Binding a mixed surface on a SnoaL-like protein

How could a small helical protein cover an oily patch while also satisfying the charged side chains and backbone groups around it? That was the problem posed by this site on a SnoaL-like domain-containing protein from leotiomyceta.

The target sequence: MASTSPSAVLRQRIEATVKSFLATFEDGSIQNDASIINRDVTDDCKRYILPAPLRQAFGLPDDFFFDNAKFEEAFAKDIGVLKFRNNILSDLVIDTEARRAAITAIAEVHEKTGEVYLSESAWFLYFNEDGSKVEKVTEFCDKDAIVRMAQASA

The starting binder, 94 residues long: SKAEKLDKKIEKTMKKLEKEIEKVEKKGELSESDRYDLGHLLVALLSLIKERADVSGKPDKKLDEIEKKLAGKKNPKIAREVLKEYKKVYEKIK

Predicted structure:
């Protein structure tokens, strides 16, 4: 029986967690259940937002982050009027020693009007010890897409 | 029409902003959560107004109306803080 190294096991776990975490946007919107957004994160997860001009447009300090409750509240507003679909993931990089991953994602945003546009993001994720949960997020957002989503969800 | 859809969205967003400001005025302070909620509404509102102005080819008078509403609120401390947030958002999305 071929043995799997601890690093290889952790890499497989992190990859599964990345995919499950990024699927929460579509899953939550399809099921109309905002709590799904937090299924793959630790209780104390901190979600940071870039680029800085976007954070600054919202009047938020440099060290602002969403906790789980605030992010779920924001997501609930989004999925009330938007659906997220067809999230295409690419360029996954995993560092098992640092328990980090980076990935590019492009999702479709569907408005009730029938309008569809793309939201492109780069995601920087940090994992707990066994790679089963995300404990820190930095999302580098498409500012134009986020502003457009805010027009719909606010 | 696009102009009509934008006008409806702008009016709806203005009403929500007014309700959020009233909530904050009753509290007497702006928490970080309140700043996010205010910023969300302001980003939405000001970006919609910019789009509406682009459609008409003319500046939208609602900007003046918003500033007057913010300046005329009963709690001067909260009015100043809300106006500061409005100006920050305006500078970042104009």
């Amino acid at each position: 029986m071929a043995s799997t190294s601890p690093s290889a096991v952790l890499r497989q776990r992190i990859e599964a967690t990345v995919k499950s975490f990024l699927a929460t946007f579509e899953d939550g919107s399809i099921q109309n259940d905002a709590s799904i957004i937090n299924r793959d994160v630790t209780d104390d997860c901190k979600r940071y937002i870039l680029p800085a001009p976007l954070r600054q447009a919202f009047g938020l300090p440099d060290d602002f982050f969403f906790d789980n409750a605030k992010f779920e509240e924001a997501f609930a507003k989004d999925i009330g009027v938007l659906k997220f679909r067809n999230n295409i993931l690419s360029d996954l990089v995993i560092d098992t020693e640092a328990r980090r991953a980076a990935i590019t994602a492009i999702a479709e945003v569907h408005e009730k009007t029938g309008e569809v546009y793309l939201s492109e993001s780069a995601w920087f994720l940090y994992f707990n010890e066994d790679g089963s949960k995300v404990e820190k997020v930095t999302e580098f957002c498409d500012k134009d897409a986020i502003v457009r989503m805010a027009q719909a969800s606010a | 029409s696009k102009a009509e859809k934008l006008d409806k969205k702008i009016e709806k967003t203005m009403k929500k902003l007014e309700k959020e400001i009233e909530k904050v005025e009753k509290k007497g302070e702006l928490s970080e959560s309140d700043r996010y909620d205010l910023g969300h509404l302001l980003v939405a509102l000001l970006s919609l107004i910019k789009e509406r102005a682009d459609v008409s080819g003319k500046p939208d008078k609602k900007l003046d109306e918003i500033e007057k509403k913010l300046a005329g609120k009963k709690n001067p401390k909260i009015a100043r803080e809300v106006l500061k947030e409005y100006k920050k958002v305006y500078e970042k999305i104009k």

Nothing was measured in a laboratory, so every structure and every outcome here was a computed prediction.

At the start, the binder's second helix supplied most of the interface, running from the target's F58, L60, F66 and K70 to its C-terminal stretch, V147 to A154. Each design was made from, and compared with, the best sequence so far, which we will call the parent sequence. Replacements always refer to the binder.

1. We begin in helix 2 with Y36F, which was expected to make little difference. The tyrosine had rested against the target's F58, L60, F66, K70 and A74, and phenylalanine kept all but K70. The ring, then, seemed to matter more than its hydroxyl on this largely nonpolar patch. The parent sequence kept tyrosine.

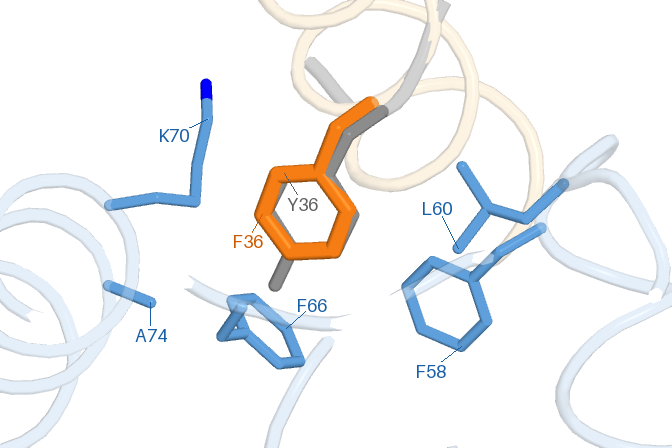
Y36F, with the old side chain in gray, the new one in orange, and target residues F58, L60, F66, K70 and A74 in blue. Each close-up shows one of several predicted models, with close polar atoms joined by dashes; the text follows the consensus of the predictions, so the two can differ.

2. Next came T13V in helix 1 with L48Q in helix 2, a pair expected to help. Threonine had made no lasting contact, whereas valine grazed the target's A154. Glutamine met target Q151 more lightly than leucine had. Elsewhere, binder H40 left target F58 and gained a hydrogen bond to the backbone of target A150, while binder S47 and E51 lost theirs to Q151. Neither replacement could be credited alone, and both entered the parent sequence.

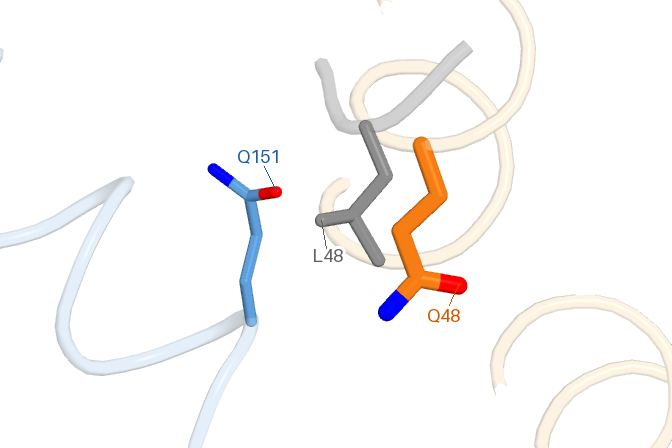
L48Q beside the target's Q151.

3. H40Y, in helix 2, was expected to hurt badly. Histidine had nestled against the target's A150, S153 and A154, hydrogen bonding to S153 and the A150 backbone. Tyrosine lost the A150 bond, although it reached target F58 and K77 and bonded to the backbone of S153 and A154. Why would that be worse? Binder S33, Y36 and A44 all gave up some packing, so perhaps the longer ring unseated the helix. Histidine stayed.

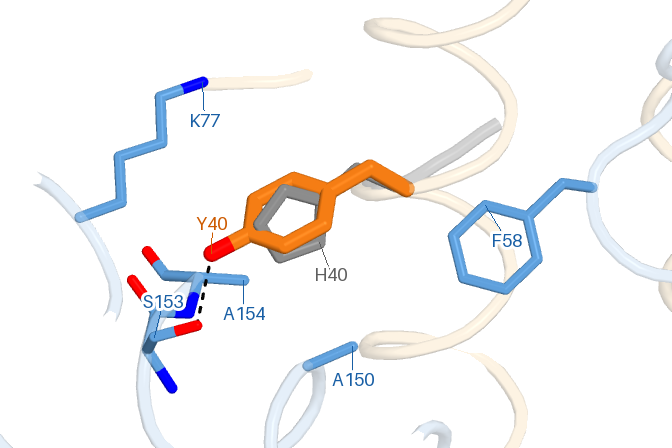
H40Y among target residues F58, K77, A150, S153 and A154.

4. Combining A44Q in helix 2 with K88A in helix 4 was expected to hurt severely. A44 had lain against the target's Q151, and K88 against its G59, but now the binder could not be placed reliably. Crowding at position 44 was plausible, though this design could not separate the replacements. Both were dropped.

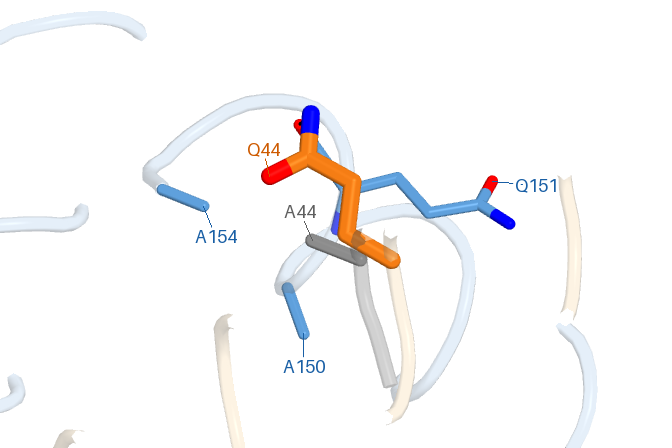
A44Q with the target's A150, Q151 and A154.

5. With V13L and K88R, the expectation was that the pair would hurt. Leucine leaned more fully on target A154 than valine had, while arginine lost the lysine's contact with target G59. At target Q151, binder S47 regained a hydrogen bond and binder A44 lost its packing. Either replacement might have been responsible, and neither was kept.

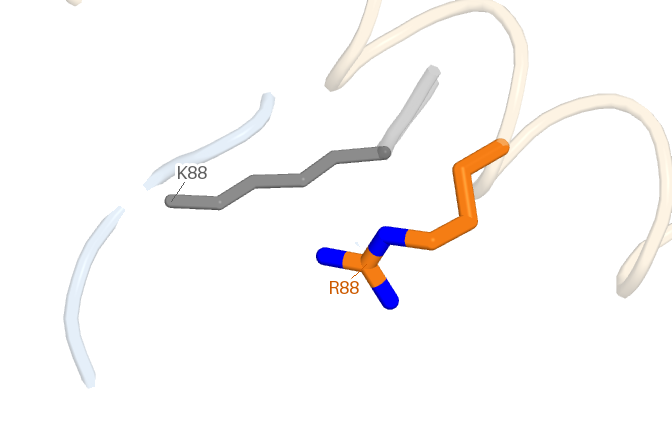
K88R, with the old binder laid onto the new pose and no target residue near enough to draw.

6. On its own, A44T was expected to hurt a great deal. Threonine preserved the alanine's contact with target Q151, added target A154, and hydrogen bonded to the target's A150 backbone. Those contacts did not explain the result. One inference was that the helix lay too close to the target here to accommodate a branched, polar side chain. Alanine remained.

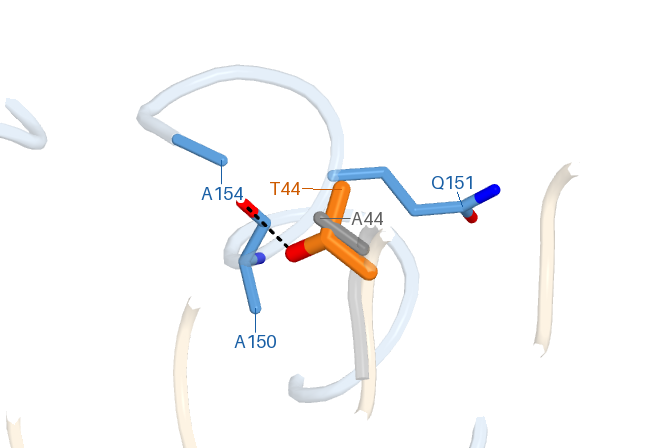
A44T next to target residues A150, Q151 and A154.

7. The design carrying H40R was also expected to hurt greatly. Arginine kept a hydrogen bond to target S153, touched target F58 and formed a salt bridge with target D78. But it gave up the histidine's hold on A150 and A154, and brought positive charge close to the target's K77. Like tyrosine, it was larger and lost the A150 backbone bond, suggesting that histidine's compact geometry mattered. It was set aside.

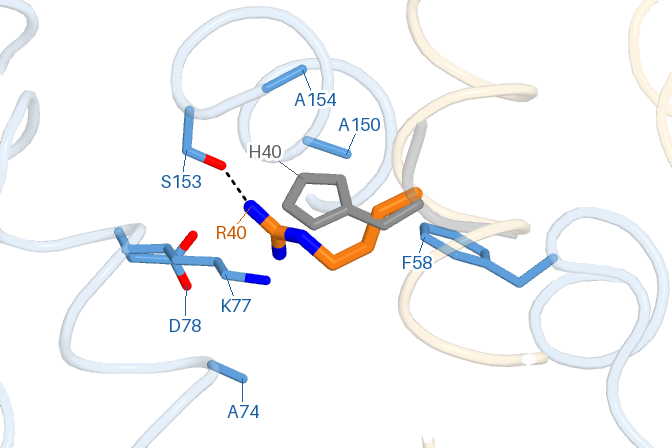
H40R with the target's F58, A74, K77, D78, A150, S153 and A154.

8. Then came neighbouring replacements in helix 2, V43M and A44W, which together were expected to hurt heavily. Valine had sat against the target's F58 and V147, and alanine against its Q151. With both enlarged, no dependable arrangement of the complex emerged. Excess bulk was a reasonable guess, and the parent sequence was unchanged.

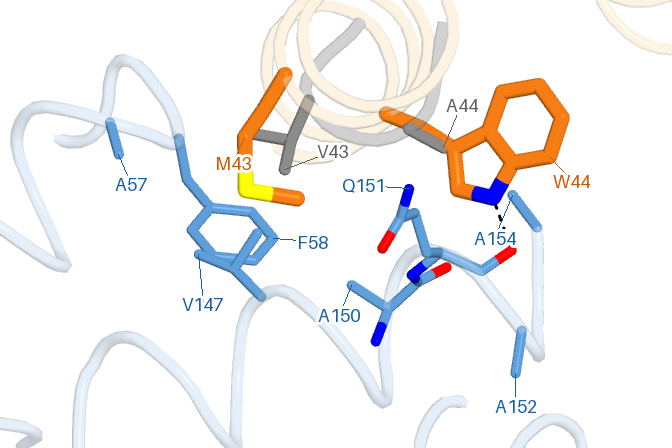
V43M and A44W with target residues A57, F58, V147, A150, Q151, A152 and A154.

9. V43S alone was expected to hurt sharply. Valine had offered a nonpolar surface to the target's F58 and V147, and with serine the binder's position became uncertain. A small hydroxyl-bearing side chain probably could not supply the hydrophobic contact that anchored this turn of the helix. Valine was retained.

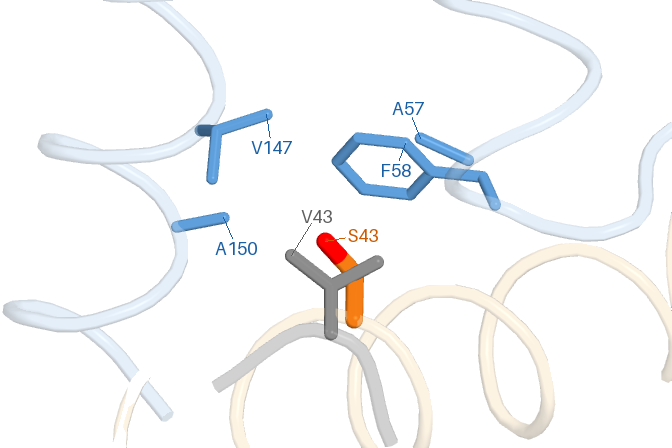
V43S near the target's A57, F58, V147 and A150.

10. Lengthening an acid in helix 2, through D37E, was expected to hurt. Aspartate had formed a salt bridge with target K70, despite the nearby negative charge of target E73. Glutamate paired with target K77 instead, and binder Y36 lost contact with K70. Because the charge was unchanged, reach seemed the likely difference. Aspartate stayed.

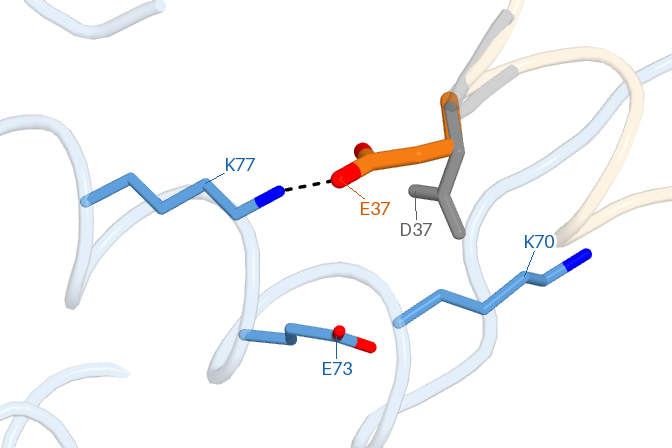
D37E with target residues K70, E73 and K77.

11. K50R in helix 2 arrived with K74V in a loop, and they were expected to help greatly. Neither lysine had held a consistent target contact, and arginine found none either. Valine, however, settled against target G59, and their backbones formed a hydrogen bond. Glycine has no side chain, which can allow such a close approach. Binder S47 and E51 also recovered their hydrogen bonds to target Q151. The contacts pointed toward V74, but its effect was not isolated. Both replacements joined the parent sequence.

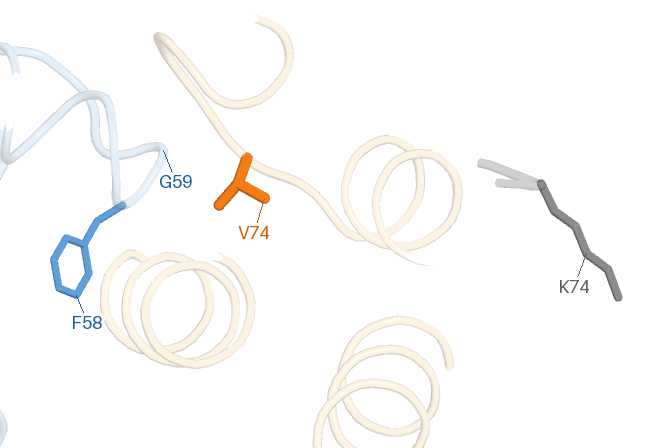
K74V beside the target's F58 and G59, with the old binder laid onto the new pose.

12. In helix 3, L70F was expected neither to help nor to hurt appreciably. Both side chains only skimmed the target's Q56, A57 and G59, suggesting a tolerant edge position. Binder G72 gained a backbone hydrogen bond with target Q56, and binder H40 reached target F58, without evident benefit. Leucine was kept.

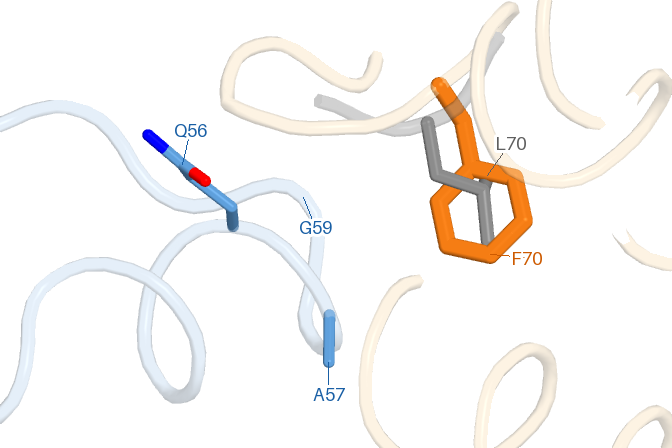
L70F alongside target residues Q56, A57 and G59.

13. The pairing of K16F in helix 1 with Q48H was expected to hurt badly. Lysine had touched target A154 and hydrogen bonded to its backbone, while glutamine lay against target Q151. Now the binder sat differently, with phenylalanine on the target's Q31 and N32, and histidine bonded to Q31. Losing lysine's hydrogen bond may have contributed, though the blame could not be divided. Neither was carried forward.

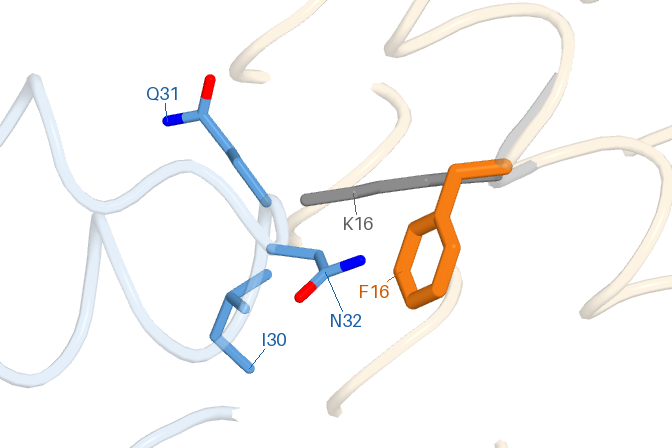
K16F with the target's I30, Q31 and N32, the old binder having been laid onto the new pose.

14. Q48L restored the original leucine and was expected to help. Both residues rested against target Q151, so the contacts offered no clear reason. Leucine may have covered the nonpolar part of that side chain better, or steadied the binder's helix. It entered the parent sequence. The result hinted that T13V had driven the gain in design 2, although the surrounding sequence had since changed.

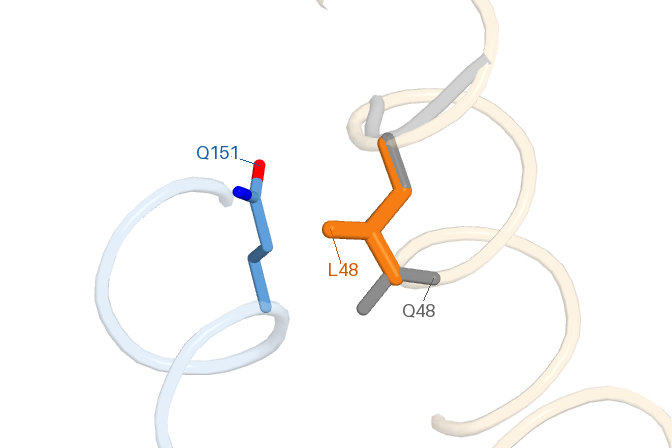
Q48L against the target's Q151.

15. Together, H40R and A44K were expected to hurt severely. Histidine had hydrogen bonded to the target's A150 and S153, and alanine had lightly brushed its A150, Q151 and A154. With long, positive side chains at both positions, no trustworthy placement was found. That agreed with the earlier enlargements here, and both were discarded.

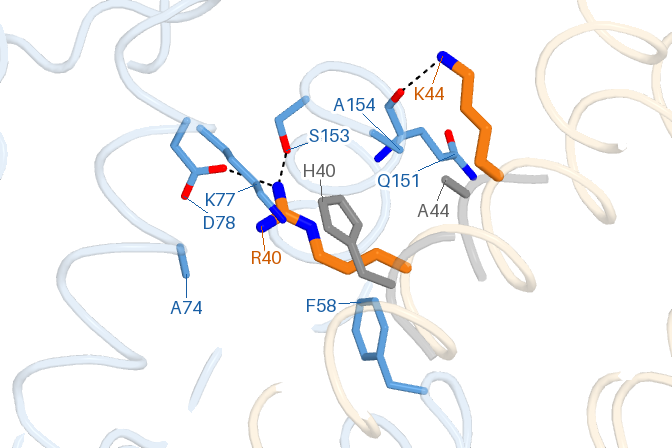
H40R and A44K with target residues F58, A74, K77, D78, Q151, S153 and A154.

So the best sequence overall was design 14, which differed from the start by T13V, K50R and K74V. Its interface was confidently modelled and predicted to be far better than the original.

The final binder: SKAEKLDKKIEKVMKKLEKEIEKVEKKGELSESDRYDLGHLLVALLSLIRERADVSGKPDKKLDEIEKKLAGKVNPKIAREVLKEYKKVYEKIK

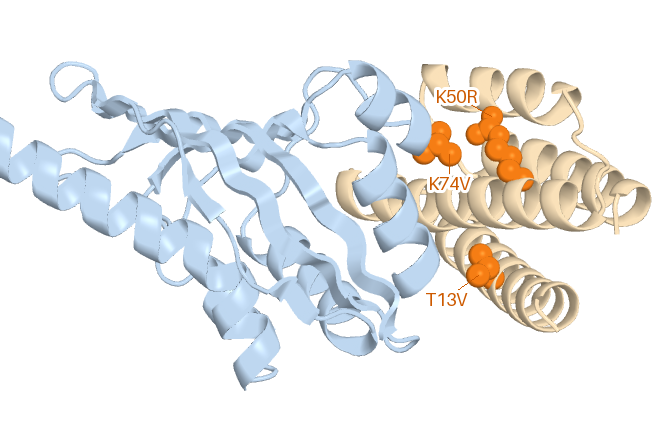
The whole final complex, with the target in pale blue, the binder in pale orange, and side chains that differ from the start as orange spheres.

What, then, did this target want? The predictions favored a closely seated second helix. It carried an aromatic ring at position 36 for the target's F58, L60 and F66, and a short acid at 37 for target K70. Histidine at 40 bonded to the target's A150 and S153, nonpolar valine at 43 met its F58 and V147, and alanine kept position 44 small. Binder S47, L48 and E51 gathered around target Q151, with leucine preferred to glutamine at 48.

At the edges, the favored binder held target A154 with V13 and K16, and target G59 with V74, a replacement tested only alongside R50. The predictions argued against enlarging binder positions 40 or 44, putting a small polar residue at 43, or lengthening the acid at 37. Even when such replacements brought a new hydrogen bond or salt bridge, a close fit appeared to matter more.